# A minibinder at the strands of a Flavobacteriales protein

The target was an endonuclease/exonuclease/phosphatase domain-containing protein from Flavobacteriales.

Target sequence: MKILSWNVERLKTQQKEKSNFIKDLINAENPDIIYLTETNLNLDFGDEYFSLHSTALSNFHDNQDYTNQENRTSIFSKYPFIQIFQTYDHHTAICGKISTEFGDLYLYGSIIRSFGGKDIYFENDLKNQKDDLMKLSGTICYSGDFNISFSGFKYPSKKVIEETNQFFKTMEMKILTEENENCAIHIVLNKNFIEGKKTSTRMIEIPGKISDHNAVISEIMENLEPTTY

Starting minibinder, 79 residues: DFTITQGNNKFQLTLTRKDGKRYLTLTDKKTGETITVDLDKVPKDGDIAKVDFTFSDGVVVQVEYNTATNAWIRIQRVR

The site centred on two target strands, F50 to H53 and I82 to F85, and their neighbouring loops. The binder's first strand paired with the backbone of target S51 and H53, while its loop around T69 met target I82 to I84. All structures and shifts in binding described here were computed, not measured.

Each trial changed the best binder so far, called the parent.

## Trial 1: Position 2

The first change was F to Y at position 2, where the binder's ring rested against target Q86. Predicted binding was essentially unchanged, and the parent was kept. The tyrosine also reached target H90, but binder A71 lost contact with target I84.

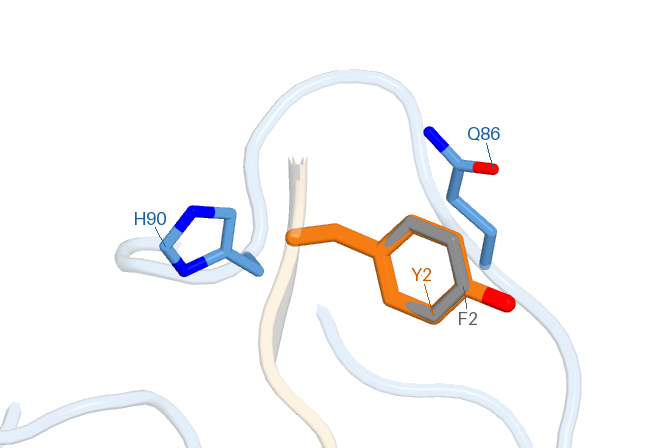
F to Y at position 2, with the old side chain gray, the new one orange, and target Q86 and H90 blue. Each close-up shows one of several predicted models, with close polar atoms joined by dashes; the discussion ignores those that don't recur across predictions.

## Trial 2: Position 7

G to D at position 7 replaced a glycine whose backbone hydrogen-bonded to target S51. Predicted binding was far weaker, and no reliable complex emerged. The paired strands may have left little room for a side chain, especially a charged one.

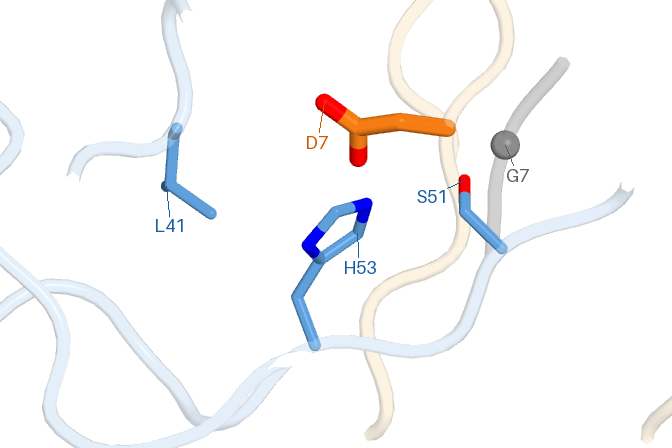
G to D at position 7, beside target L41, S51 and H53.

## Trial 3: Position 7

The same partner of target S51 was changed again, G to P at position 7. The variant greatly underperformed in silico and could not be placed with confidence. Proline lacks an amide hydrogen and restricts the backbone, so it probably disrupted strand pairing.

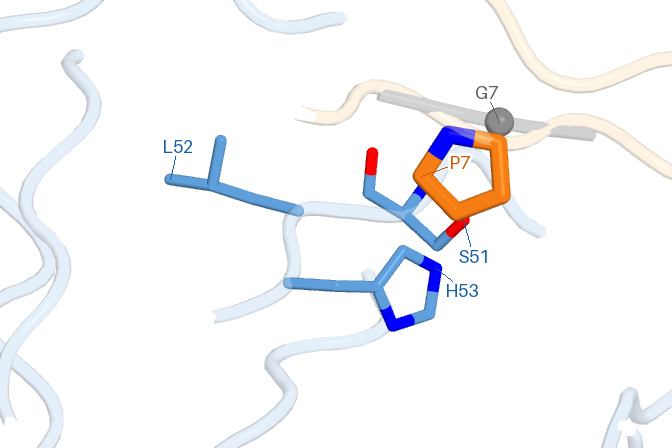
G to P at position 7, overlaid on the parent's pose near target S51, L52 and H53.

## Trial 4: Position 72

W to Y at position 72 altered a loop residue that only grazed target F50 and F81. Predicted binding was stronger, and this variant became the parent. Tyrosine touched the same residues just as lightly, so its contacts did not explain the gain.

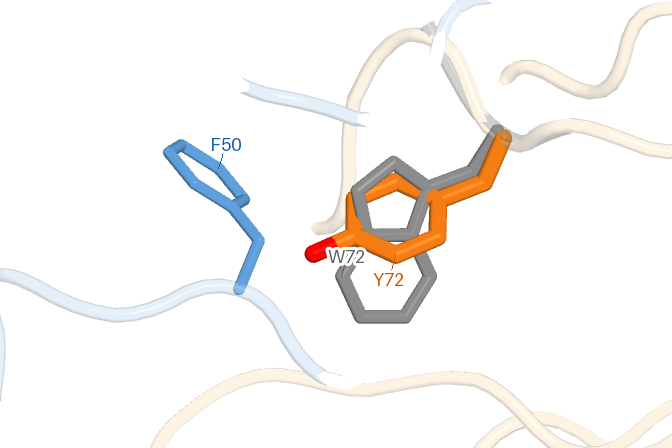
W to Y at position 72, next to target F50.

## Trial 5: Position 2

F to S at position 2 removed a ring that, in the new parent, lay against target Q86 and H90. The variant performed about equally in silico and was not adopted. Serine packed against target Q86 and hydrogen-bonded to it, suggesting that a small polar group could stand in for the ring.

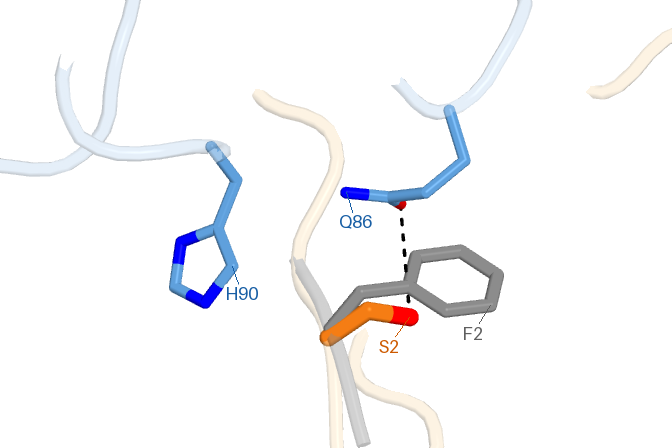
F to S at position 2, with target Q86 and H90.

## Trial 6: Positions 9, 70 and 71

This trial combined N to L at position 9, N to Q at position 70 and A to K at position 71. Binder N9 had touched target G46 and hydrogen-bonded to D47, binder N70 had bonded to the backbone of target I84, and the alanine had met target I82. Predicted binding was much weaker, with no dependable pose. Lost polar contacts or crowding by lysine could have contributed.

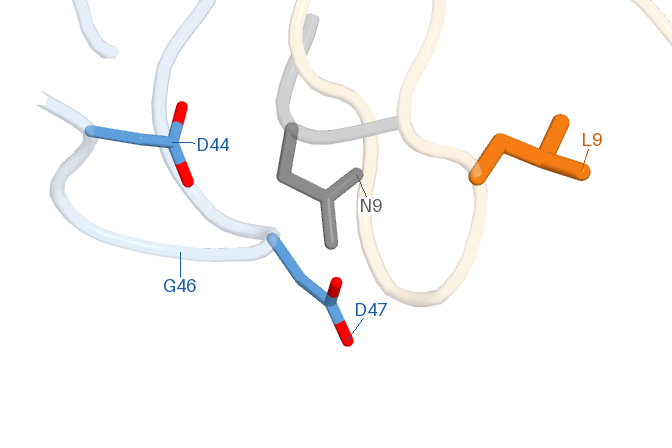
N to L at position 9, overlaid on the parent's pose near target D44, G46 and D47.

## Trial 7: Positions 3, 6 and 7

The first strand received T to G at position 3, Q to H at position 6 and G to S at position 7. The threonine had hydrogen-bonded to target T55 and H90, the glutamine had leaned on target I84, and the glycine had paired with target S51. The variant underperformed badly in silico. Its placement was uncertain, perhaps because the changes together unsettled the strand.

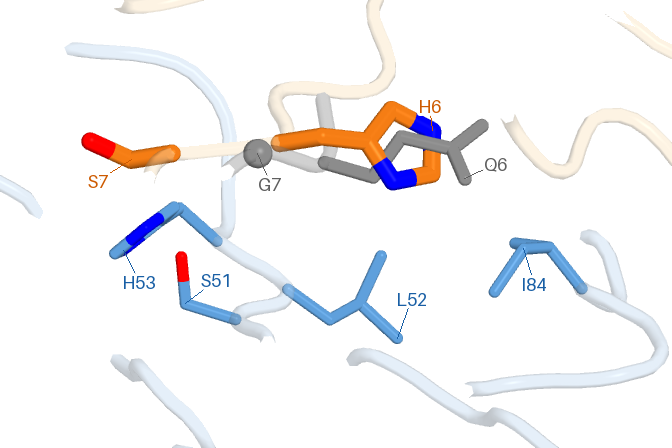
G to S at position 7 and Q to H at position 6, with target S51, L52, H53 and I84.

## Trial 8: Positions 5, 7 and 72

T to V at position 5 accompanied G to Q at position 7 and Y to N at position 72. The old residues had, respectively, paired with target H53, paired with S51, and brushed F50 and F81. Predicted binding was far weaker.

Valine preserved the contacts with target H53. Glutamine reached target H53 and the L41 backbone and still bonded to S51, but no longer backbone to backbone. Asparagine made no lasting contact. Binder T3 lost its hydrogen bonds, and binder N9 traded target G46 for D44. A displaced strand was a plausible cause, though no change was isolated.

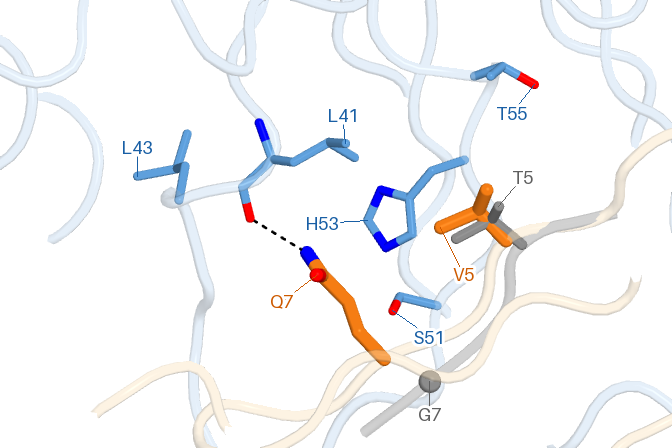
T to V at position 5 and G to Q at position 7, with target L41, L43, S51, H53 and T55.

## Trial 9: Positions 1, 6 and 71

The changes were D to E at position 1, Q to F at position 6 and A to V at position 71. The aspartate had skimmed target H90, while the other two had rested on target I84 and I82, respectively. In silico the variant greatly underperformed, yielding no convincing complex. Added bulk may have fitted poorly against the isoleucines.

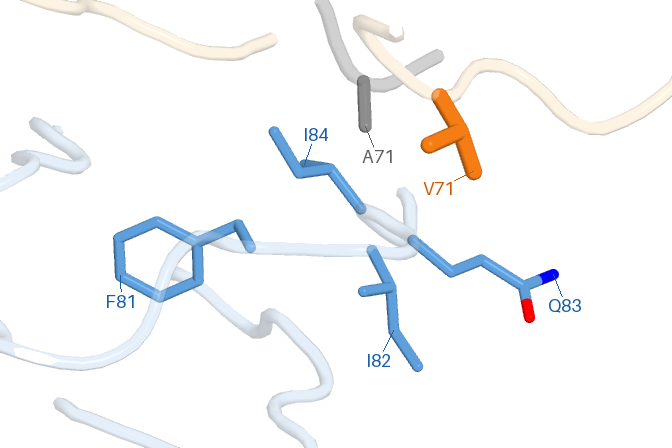
A to V at position 71, overlaid on the parent's pose near target F81, I82, Q83 and I84.

## Trial 10: Positions 2, 70 and 72

F to M at position 2 came with N to D at position 70 and Y to R at position 72. The phenylalanine had contacted target Q86 and H90, the asparagine the target's I84 backbone, and the tyrosine, faintly, target F50 and F81. Much weaker binding was predicted. Methionine retained only target Q86, aspartate lost the hydrogen bond, and arginine lay against target F50. The new charges may have disturbed the binder's loop, but the effects could not be separated.

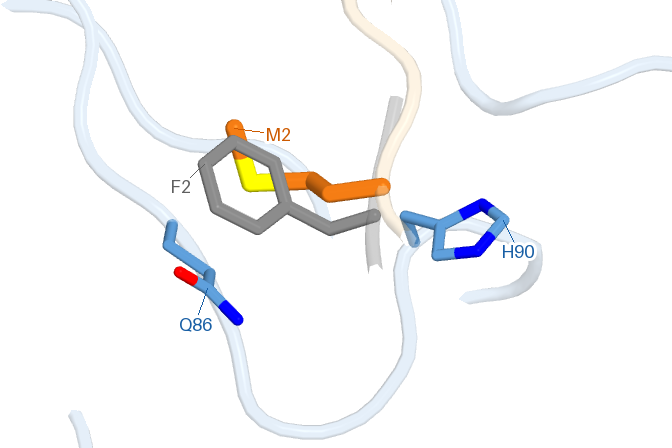
F to M at position 2, beside target Q86 and H90.

## Trial 11: Position 9

N to Y at position 9 replaced the residue nestled against target G46 and hydrogen-bonded to D47. Predicted binding became far weaker, and no trustworthy pose was found. A bulky ring probably could not reproduce the close polar fit with this target loop.

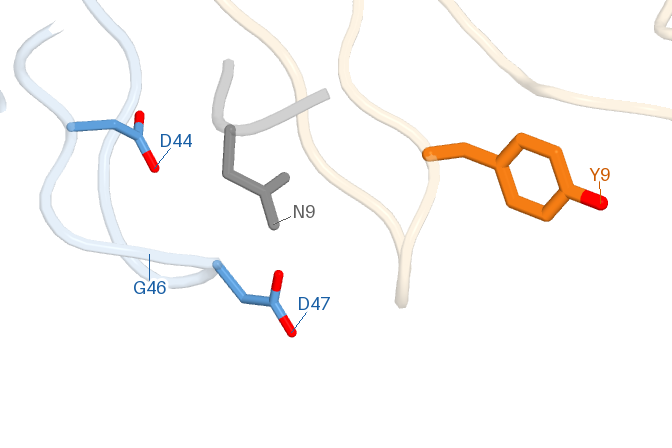
N to Y at position 9, overlaid on the parent's pose near target D44, G46 and D47.

## Trial 12: Positions 1, 12 and 71

This variant carried D to E at position 1, Q to E at position 12 and A to M at position 71. The first two sites had lightly touched target H90 and L41, and the alanine had sat against target I82. It underperformed by a wide margin in silico and had no clear docking arrangement. Methionine may have been too large, or the new charge unwelcome beside target L41.

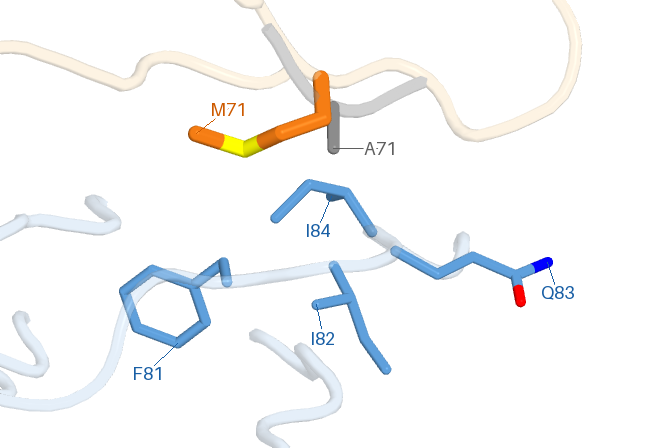
A to M at position 71, with target F81, I82, Q83 and I84.

## Trial 13: Positions 4, 8 and 29

I to P at position 4 was joined by N to L at position 8 and K to M at position 29. The isoleucine had met target I84, the asparagine had grazed target Y49 and S51, and the lysine had formed a salt bridge with target D44. Predicted binding was much weaker, and the complex was poorly defined. Proline in the pairing strand and removal of the positive charge were both plausible causes.

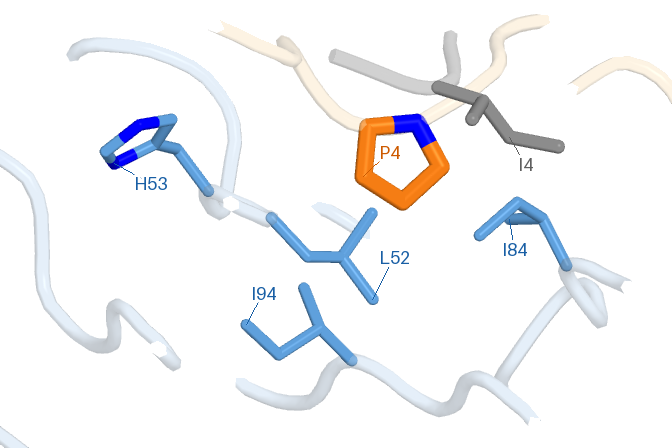
I to P at position 4, with target L52, H53, I84 and I94.

## Trial 14: Positions 4, 12 and 69

Next came I to T at position 4, Q to I at position 12 and T to G at position 69. The isoleucine had packed against target I84 and the glutamine had brushed target L41. The threonine had rested on target Q83 and hydrogen-bonded to the backbones of I82 and I84. The variant underperformed severely in silico, without a reliable pose. Reduced hydrophobic packing and a looser loop may have shared responsibility.

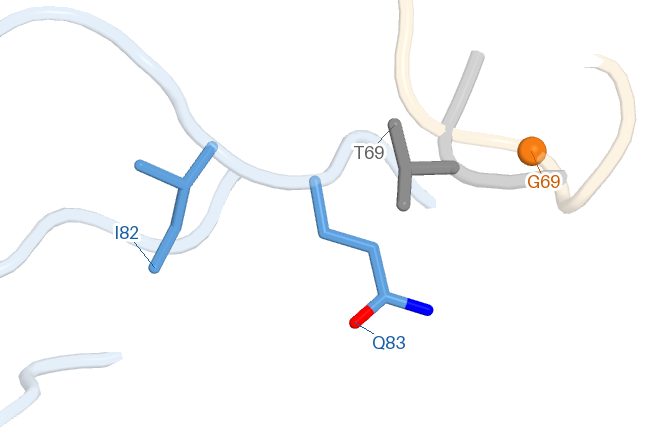
T to G at position 69, overlaid on the parent's pose near target I82 and Q83.

## Trial 15: Position 72

Y to H at position 72 exchanged the ring that skimmed target F50 and F81. Predicted binding was far weaker. Histidine grazed only target F50, and binder N70 lost its hydrogen bond to target I84. These modest differences did not explain so large an effect; a smaller, more polar ring may have supported the loop less well.

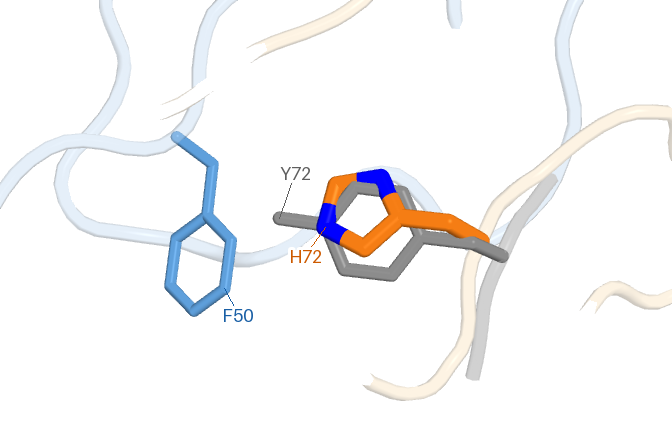
Y to H at position 72, next to target F50.

## Trial 16: Positions 3, 9 and 12

T to V at position 3 was combined with N to S at position 9 and Q to M at position 12. The threonine had hydrogen-bonded to target T55 and H90, the asparagine had engaged target G46 and D47, and the glutamine had scarcely reached target L41. The variant outperformed the parent in silico and replaced it.

Valine gave up the hydrogen bonds and packed against target H90. Serine preserved the loop contacts, including the bond to target D47, while methionine settled against target L41 and H53. Added nonpolar packing was a likely explanation, although no single change could be credited.

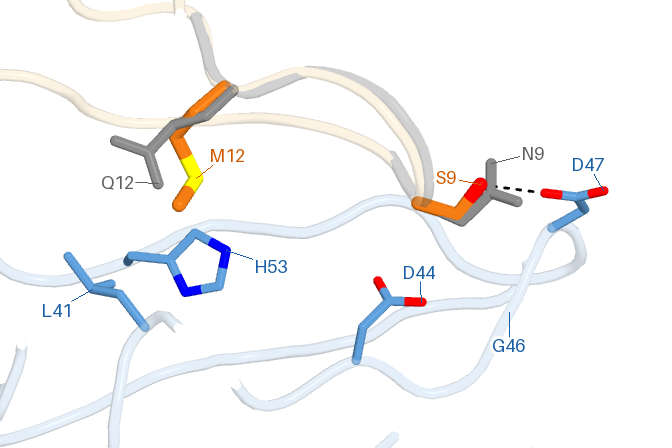
N to S at position 9 and Q to M at position 12, with target L41, D44, G46, D47 and H53.

## Trial 17: Positions 12, 50 and 70

The changes were M to L at position 12, K to T at position 50 and N to K at position 70. The methionine had lain against target L41 and H53, binder K50 had lacked a stable target contact, and the asparagine had both touched and hydrogen-bonded to target I84. Predicted binding stayed about level, so the parent remained. Leucine only brushed target H53, and the new lysine only target I84. The lost contacts were apparently dispensable, unless the changes offset one another.

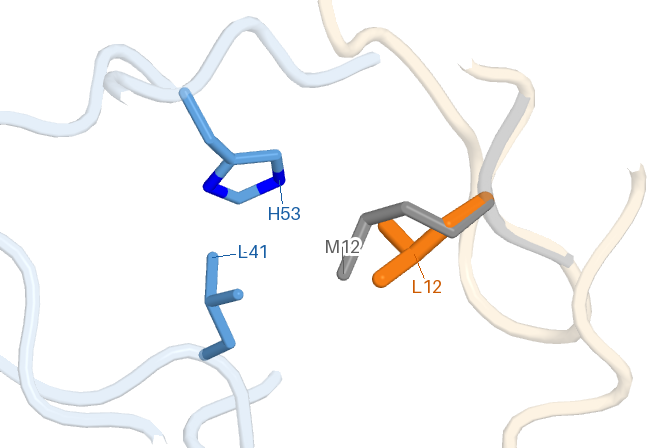
M to L at position 12, beside target L41 and H53.

## The resulting design

The best design came from trial 16 and outperformed the start in silico. It carried T to V at position 3, N to S at position 9, Q to M at position 12 and W to Y at position 72.

Final sequence: DFVITQGNSKFMLTLTRKDGKRYLTLTDKKTGETITVDLDKVPKDGDIAKVDFTFSDGVVVQVEYNTATNAYIRIQRVR

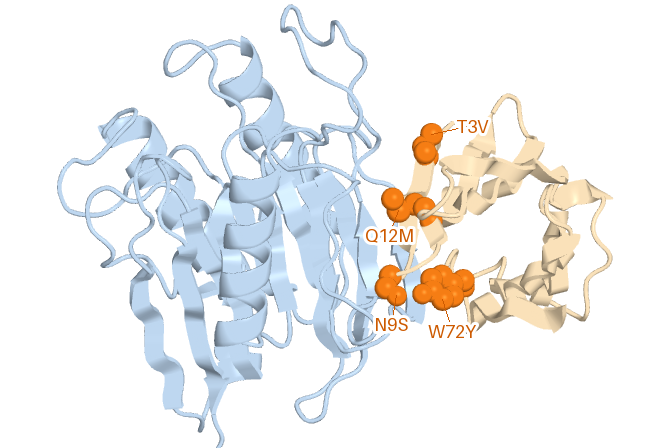
The final complex, with the target pale blue, the binder pale orange and side chains that differ from the start as orange spheres.

## What this target wants

The predictions favored a binder strand pairing through T5 and G7 with target H53 and S51, with binder I4 and Q6 against target I84. They favored a small polar residue at position 9 beside target D47, and the best design combined serine there with nonpolar side chains at positions 3 and 12. It also held a salt bridge from binder K29 to target D44. Position 2 accepted either a ring or serine.

In the binder's loop, the favored arrangement had T69 bonded to the target backbone, a small alanine at position 71 and tyrosine at position 72. The hydrogen bond from position 70 appeared negotiable.

The predictions argued most directly against replacing glycine at position 7, putting a bulky ring at position 9, or using histidine at position 72. Larger residues at positions 6 and 71 and replacement of binder I4, K29 or T69 were also disfavored, but were tested only alongside other changes.